The target is a RadC-like JAB domain-containing protein from Actinomycetota.

Target sequence: MFNASLVDIPRPYIDSIDTLVEALGIACLALEHPLHDHTLALITDNQRRGIGLVRDTPLTHHSIHSIVGQCSQFPDAHSLVLVSVRTSSPINPSDIELLHQFTSVVASAGLYILDWVVVGRGGLYCPRSIVGSPDPWSTSAASLY

Starting minibinder: SKEVKETVKRLKKHAKKDVKSKKGRSDLLELLDYIENGPMDEDHKLFLLVVMEEIIEHIVANQ

A model of the two together, with the target as the first chain:
């Protein structure tokens, strides 16, 4: 990111995005100034390589349809990493309902949400952790070999 | 701001205590100082500090 020795930013089309830290590093490079509430969608192929980045308003039913529509620009699109930027608290009680809606919308387009991470004031969280979904970033032994 | 300074202090303590690599600690401390004192607005600094905490936790988990 701002110090490449700490986080190696995956190269588009070449390196897989294997960790949440790598996805967040990409998000840090794409931040808008001044910082405001918005969503970044990192589009990945079937090997988790970053192939596109779209930016949209805070994640809602409307904006997820817009993001999915923009995925048509990327013929190899397979999955999404969603990064929501909130200038206030990261946690919103409606996020569980929104995760369900987003998963359905994205799935109906033949894609899936690899993860949704919400970064806010003082912390981050992934709404999937509240519903008990498996951690998509857990490293398999295969990624070490 | 007070929130930025308090967060930087907490993360420096975490890095000094839990990161084993001497170079890793030095790089983390330098970057935290840059974020604290840099020309960014408060919301931007706080975003970066949230990411910095995740980086530190990742390093600790994988060392």
């Amino acid at each position: 990111m701002f110090n490449a020795s700490l986080v190696d930013i995956p190269r588009p089309y070449i390196d897989s995005i294997d960790t949440l830290v790598e996805a967040l590093g990409i998000a840090c490079l794409a931040l808008e100034h001044p910082l405001h509430d918005h969503t970044l969608a990192l589009i990945t192929d079937n090997q988790r390589r970053g192939i596109g980045l779209v930016r949209d308003t805070p994640l809602t039913h409307h904006s997820i349809h817009s993001i999915v529509g923009q995925c048509s620009q990327f013929p190899d699109a397979h999955s999404l990493v969603l990064v929501s930027v909130r200038t206030s608290s990261p946690i919103n009680p409606s996020d569980i309902e929104l995760l369900h809606q987003f998963t359905s919308v994205v799935a109906s387009a033949g894609l899936y949400i690899l993860d949704w991470v919400v970064v806010g004031r003082g912390g981050l969280y992934c709404p999937r952790s509240i519903v008990g979904s498996p951690d998509p970033w857990s490293t398999s032994a295969a990624s070490l070999y | 701001s007070k929130e930025v300074k308090e967060t930087v202090k907490r993360l420096k303590k975490h890095a000094k205590k839990d990161v084993k690599s001497k170079k890793g600690r030095s790089d983390l401390l330098e970057l935290l100082d840059y974020i604290e004192n840099g020309p960014m607005d408060e919301d931007h600094k706080l975003f970066l500090l949230v990411v910095m905490e995740e980086i530190i936790e990742h390093i600790v988990a994988n060392q």

Every structure and outcome here is a computed prediction, and none has been measured in the lab.

Q: Does Glu3Asp + Glu42Asp disrupt the binder's association with the target?

A: Yes, association is predicted to suffer. In the starting design, our first baseline, Glu3 in helix 1 and Glu42 in helix 3 both form salt bridges with target Arg121. Aspartate keeps the charge but is one carbon shorter, so reach may be the problem. The mutant cannot be placed reliably on the target, and the baseline stays.

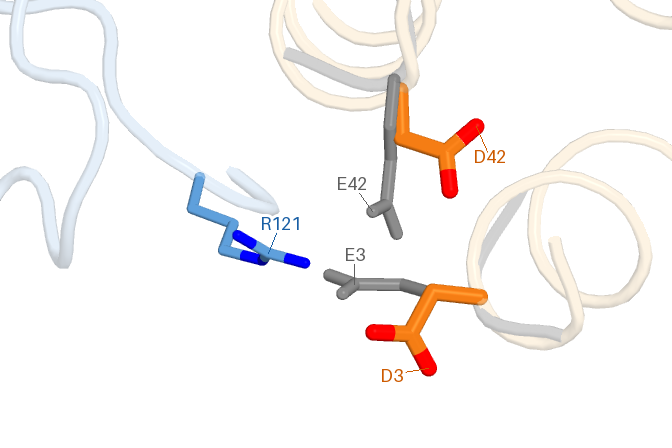
Glu3Asp + Glu42Asp laid onto the baseline's pose near target Arg121, with old side chains in gray, new ones in orange and target residues in blue. Throughout, dashed lines are the polar contacts of just the one model drawn; some don't hold up in repeat predictions, and the text doesn't count them.

Q: What's the verdict on Ile35Phe: a help, a hindrance, or neither?

A: A predicted hindrance. Binder Ile35, in helix 2, has no stable contact with the target, yet phenylalanine here leaves the binding mode uncertain. The contacts don't explain this result.

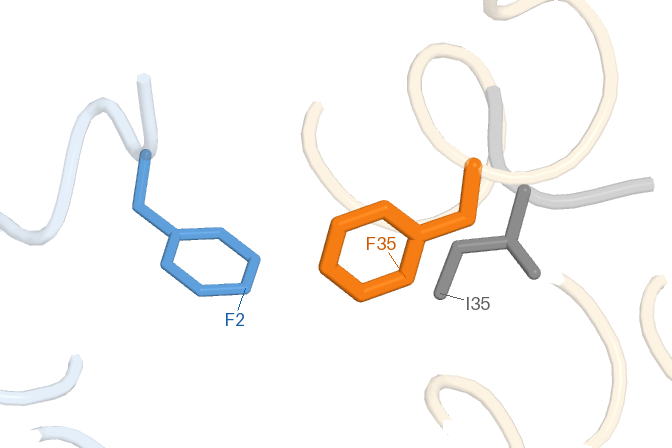
Ile35Phe, shown with target Phe2.

Q: With Val51Ala, is binding tightened or loosened?

A: Loosened, by the look of the prediction. Binder Val51, in helix 3, rests against target Leu24 and Cys28. Alanine is probably too small to cover that nonpolar patch, and no dependable complex emerges.

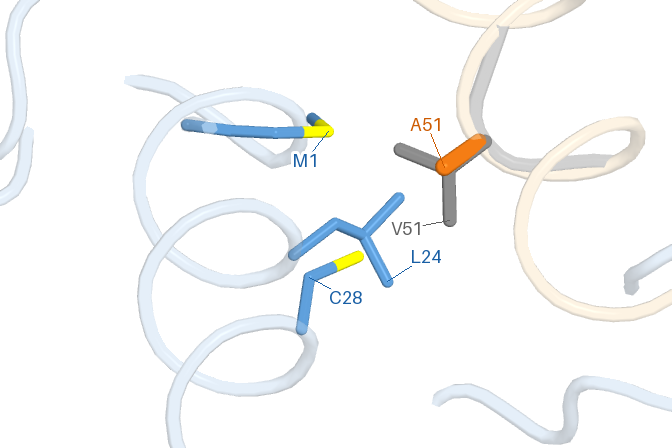
Val51Ala laid onto the baseline's pose, beside target Met1, Leu24 and Cys28.

Q: Does Leu48Lys disrupt association with the target?

A: Yes, the modelled association is weaker. Binder Leu48, in helix 3, lies against target Phe2 and Cys28, whereas the mutant finds no convincing fit. The likely cost is pushing a charged group, which prefers water, into a greasy spot.

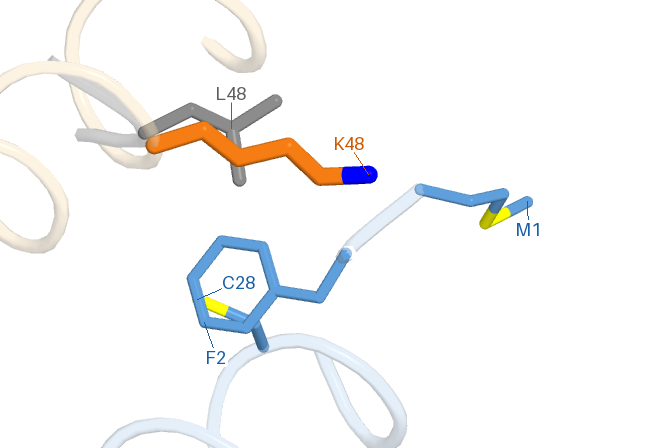
Leu48Lys with target Met1, Phe2 and Cys28.

Q: Is His44Ser + Val50His a help, a hindrance, or neither?

A: A hindrance, as computed. In helix 3, binder His44 touches target Leu31 and hydrogen-bonds to target His33, while binder Val50 sits against target Val119, Gly122, Gly123 and Leu124. The mutant's placement is uncertain. Serine may be too short, or histidine too bulky and polar for valine's place; the pair doesn't tell us which.

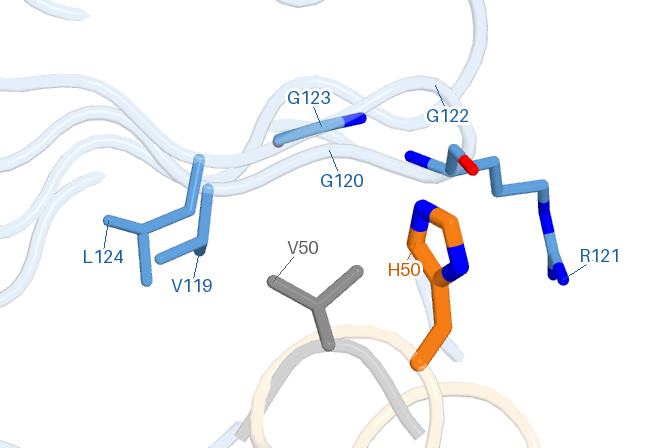
The Val50His swap beside the target stretch from Val119 to Leu124.

Q: Does Glu3Asp + Asp41Ile tighten binding or loosen it?

A: It is predicted to loosen it. The first swap shortens a salt-bridge partner of target Arg121. The second puts a branched, oily side chain on a binder loop that only grazes target Pro34 and Leu35. Either could be responsible, and there is no trustworthy mutant complex to inspect.

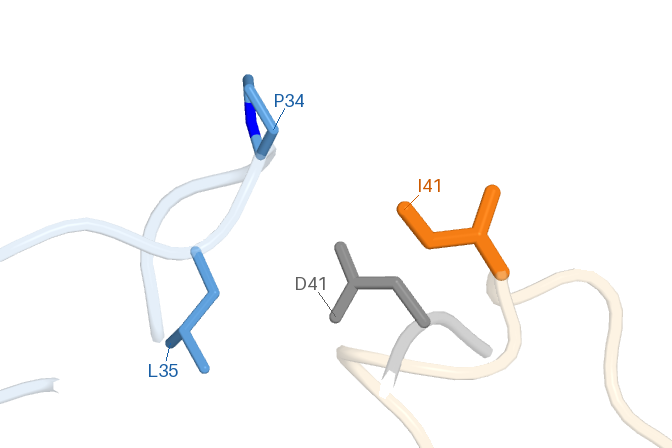
The Asp41Ile swap with target Pro34 and Leu35.

Q: Is association disrupted by Glu3Trp + Leu46Tyr?

A: Yes, according to the prediction. Both original residues engage target Arg121, Glu3 through its charge and Leu46, in helix 3, by leaning against it. The aromatic replacements remove that charge and may crowd the arginine, though the mutant's position is too uncertain to tell.

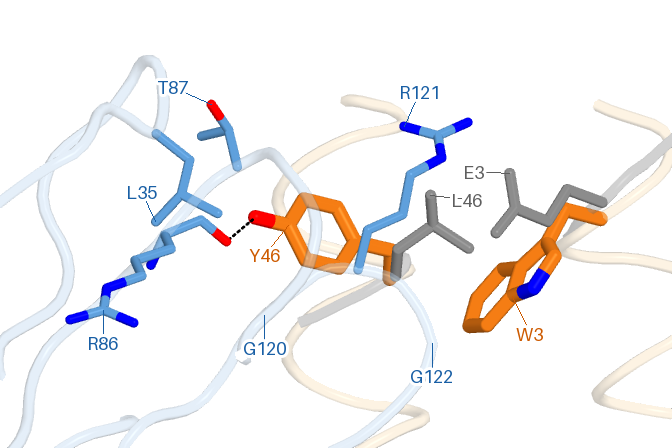
Glu3Trp + Leu46Tyr amid target residues including Leu35, Thr87 and Arg121.

Q: And the verdict on Glu54Val: help, hindrance, or neither?

A: A help to predicted binding. Binder Glu54, in helix 3, lies against target Leu24 and Leu124, awkward company for a carboxylate. Valine keeps only the Leu24 contact, and binder His58 loses touch with target Thr19. The gain therefore probably comes from taking a charge off a nonpolar surface. This mutant becomes the baseline.

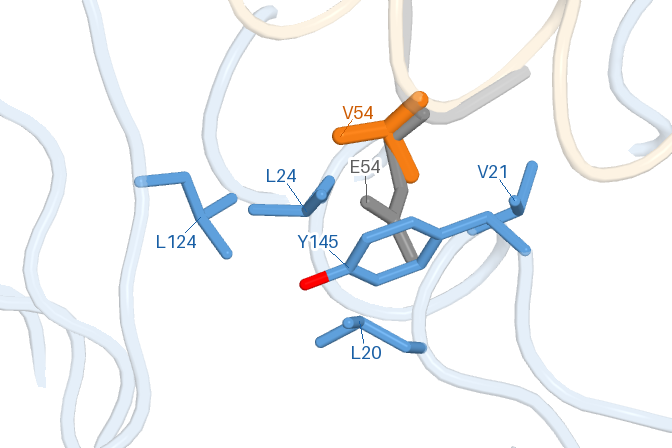
Glu54Val with target Leu20, Val21, Leu24, Leu124 and Tyr145.

Q: With Glu57Trp + Asn62Thr, is binding tighter or looser?

A: Looser, in the model. Neither original residue, late in helix 3, holds a lasting contact with the target. Binder Trp57 now reaches target Ser143 and Leu144, and binder Thr62 brushes target Thr139. These added contacts don't explain the loss, but they show that touching more of the target is no guarantee of a better design.

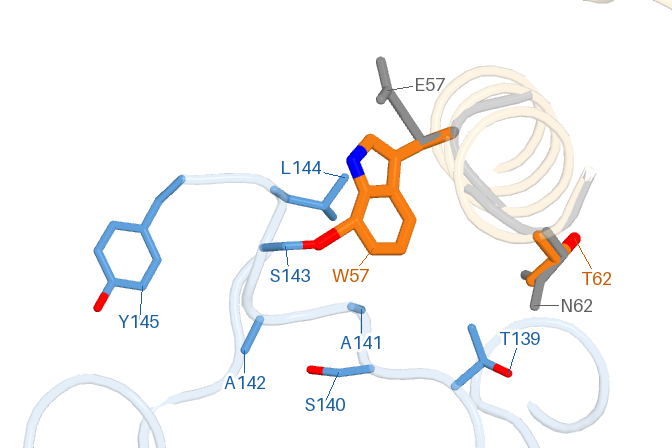
Glu57Trp + Asn62Thr beside target residues Thr139 through Tyr145.

Q: Does Leu48Asn disrupt the binder's association with the target?

A: Yes, and the predicted disruption is severe. Binder Leu48 contacts target Cys28 in this baseline, and with asparagine no clear binding mode remains. Since an uncharged polar residue fails here as lysine did, the position seems to need hydrophobic character.

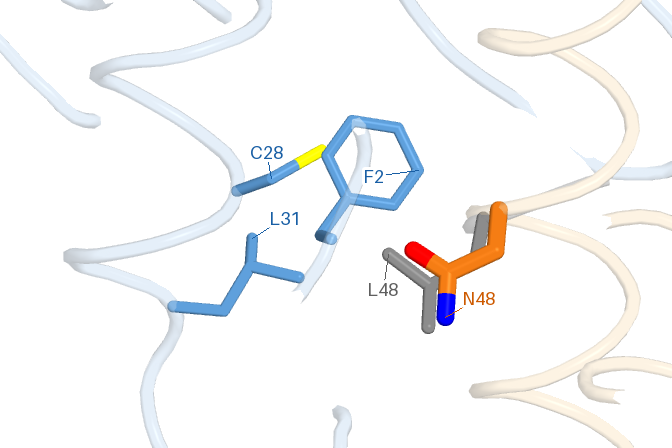
Leu48Asn with target Phe2, Cys28 and Leu31.

Q: Would you call Val50Arg + Ile59Ala a help, a hindrance, or neither?

A: A major hindrance, as modelled. Binder Val50 nestles against the target around Gly122 and Gly123, where a long, charged arginine may not fit. Binder Ile59, further along helix 3, makes no consistent target contact. That makes arginine the likelier culprit, but the swaps come together and the mutant cannot be positioned reliably.

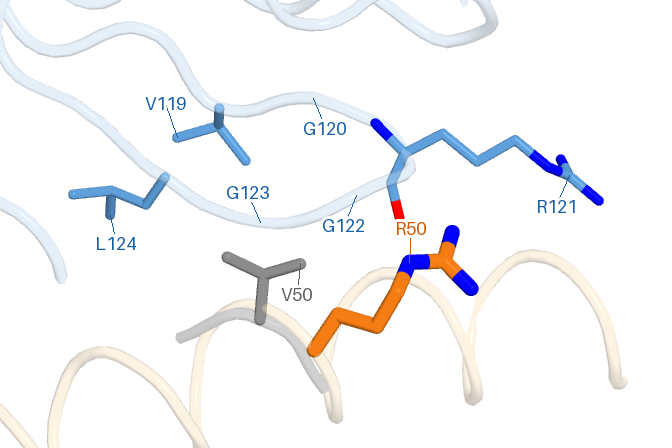
The Val50Arg swap beside target residues Val119 through Leu124.

Q: With His44Leu + Leu48Lys, is binding tightened or loosened?

A: Greatly loosened, going by the prediction. A leucine side chain cannot make binder His44's hydrogen bond to target His33, and lysine again brings charge to the position facing target Cys28. No credible complex results. Leu48Lys hurts the starting design on its own, so the share due to His44Leu is unknown.

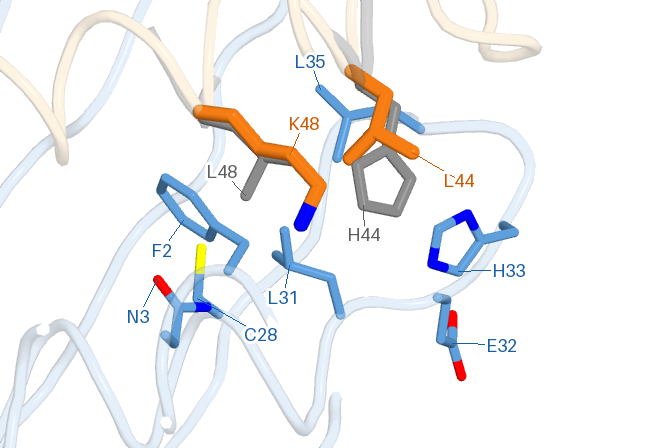
His44Leu + Leu48Lys with target residues including Phe2, Cys28, Leu31 and His33.

Q: Does Glu3Phe disrupt association?

A: Yes, computed association falls sharply. Phenylalanine cannot replace the salt bridge from binder Glu3 to target Arg121, and the binder's placement becomes unclear. With position 3 changed alone, this suggests that the charge pair matters, although the ring's bulk could also play a part.

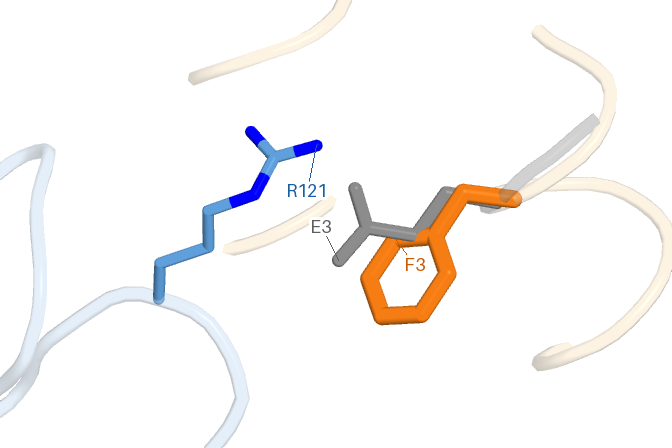
Glu3Phe beside target Arg121.

Q: What about Val54Ile: a help, a hindrance, or neither?

A: A hindrance to modelled binding. Binder Val54 sits against target Leu24, and adding just one carbon leaves the complex poorly defined. Being nonpolar is evidently not enough. Valine beats both glutamate and isoleucine, which suggests a hydrophobic site with little room to spare.

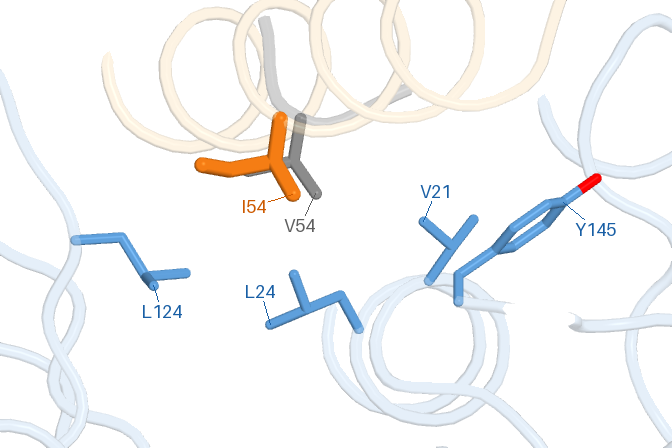
Val54Ile with target Val21, Leu24, Leu124 and Tyr145.

Q: Does Phe47Met tighten or loosen binding?

A: It is expected to loosen it a great deal. Binder Phe47, in helix 3, fills a hydrophobic site formed by target Cys28, Leu31, Leu35, Val85 and Val119. Methionine is also nonpolar, but its slim, flexible chain probably cannot stand in for a broad, rigid ring. The mutant has no well-defined fit.

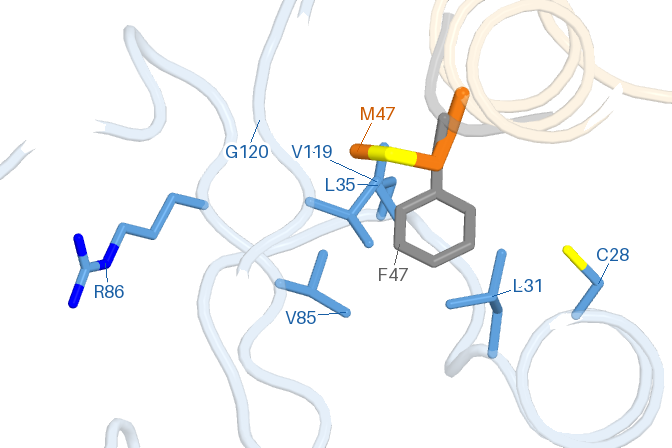
Phe47Met among target residues including Cys28, Leu31, Leu35, Val85 and Val119.

Q: Does Lys17Arg + Glu57Lys disrupt association with the target?

A: No, association is predicted to improve. Binder position 17, in helix 1, has no regular target contact before or after. Binder Lys57 gains one with target Leu144, perhaps through the hydrocarbon part of its side chain. It is the more obvious candidate, but neither swap is tested alone, and Trp57 reached the same leucine in a losing mutant. Both swaps join Glu54Val in the baseline.

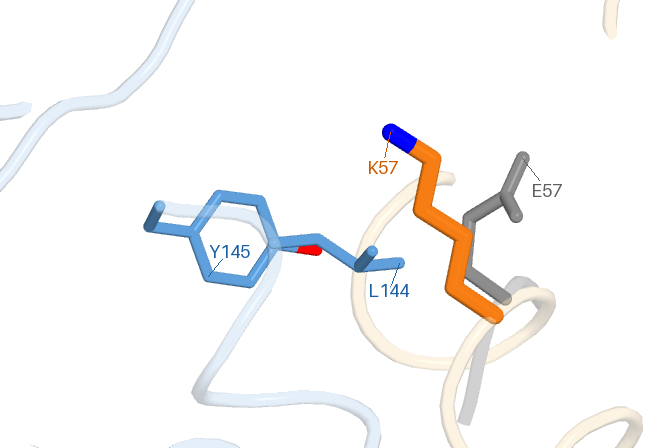
The Glu57Lys swap with target Leu144 and Tyr145.

Q: Your verdict on Phe47Arg: help, hindrance, or neither?

A: A large predicted hindrance. The ring of binder Phe47 is surrounded by nonpolar target side chains, including Leu31, Val85 and Val119, which offer little to stabilize a positive charge. As with methionine, the model cannot settle on a complex, consistent with a site that favors phenylalanine's shape as well as its greasiness.

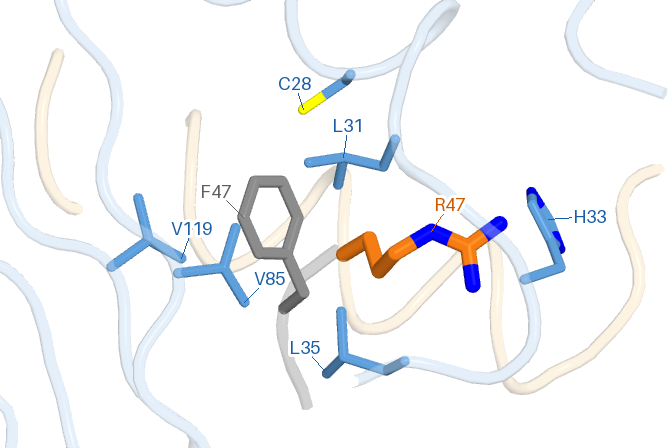
Phe47Arg with target Cys28, Leu31, His33, Leu35, Val85 and Val119.

Q: With Gly24Lys, is binding tightened or loosened?

A: Tightened considerably, by the look of the model. Binder Gly24, in helix 2, has no side chain and no persistent target contact, whereas lysine reaches target Ser5. Lysine also favors a helix much more than glycine does, so the gain may reflect a steadier helix as well as the new contact. The swap is carried into the baseline.

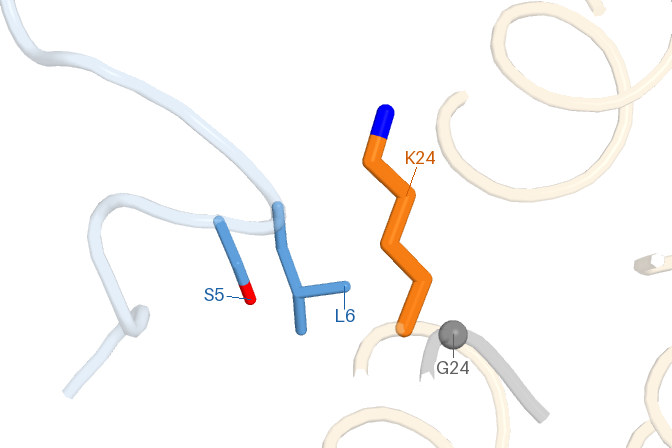
Gly24Lys with target Ser5 and Leu6.

Q: Does Asp41Pro disrupt the binder's association with the target?

A: Yes, predicted association is badly disrupted. This binder loop position trades a contact with target Pro34 for one with target His33. Next door, binder Glu42 and Asp43 both lose their salt bridges to target Arg121, and Asp43 also parts from target Thr87. Proline's rigid backbone plausibly shifts the start of helix 3, pulling those acids out of place. The swap is dropped.

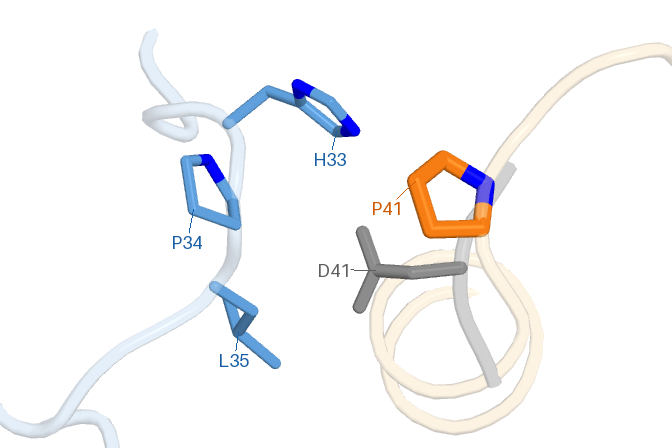
Asp41Pro with target His33, Pro34 and Leu35.

The best design overall carries Lys17Arg + Gly24Lys + Glu54Val + Glu57Lys, and is predicted to bind far better than the starting one.

Final sequence: SKEVKETVKRLKKHAKRDVKSKKKRSDLLELLDYIENGPMDEDHKLFLLVVMEVIIKHIVANQ

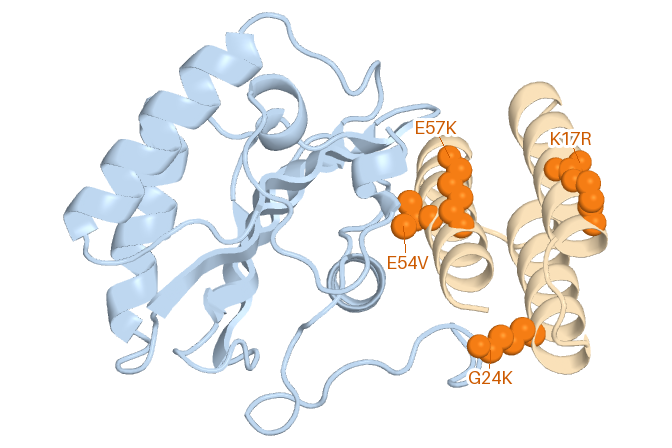
The whole final complex, with the target in pale blue, the binder in pale orange and the side chains that differ from the start as orange spheres.

So what does this target want? The predictions favor a binder whose helix 3 presents a closely fitted hydrophobic face. That means phenylalanine at 47 for the site around target Leu31, Val85 and Val119, leucine at 48 against target Cys28, and valines at 51 and 54 against target Leu24. Valine at 50 and a hydrogen-bonding histidine at 44 also look worth keeping, though both are changed only alongside other swaps.

Beside that face, the predictions favor acids around target Arg121: glutamates at binder positions 3 and 42 and aspartate at 43, supported by Leu46 and with Asp41 left in the preceding loop. Binder helix 2 meets the target's N-terminal stretch through Asp27, Leu28, Leu31 and Tyr34, and does much better with lysine than glycine at 24. Lysine at binder position 57, next to target Leu144, is favored when paired with arginine at 17.

The predictions argue against charged or polar side chains in the middle of the hydrophobic face, and against nonpolar ones of a different size or shape, such as methionine at 47, alanine at 51 or isoleucine at 54. They also disfavor shortening the glutamates that reach target Arg121, phenylalanine at binder position 3 or 35, and proline at 41.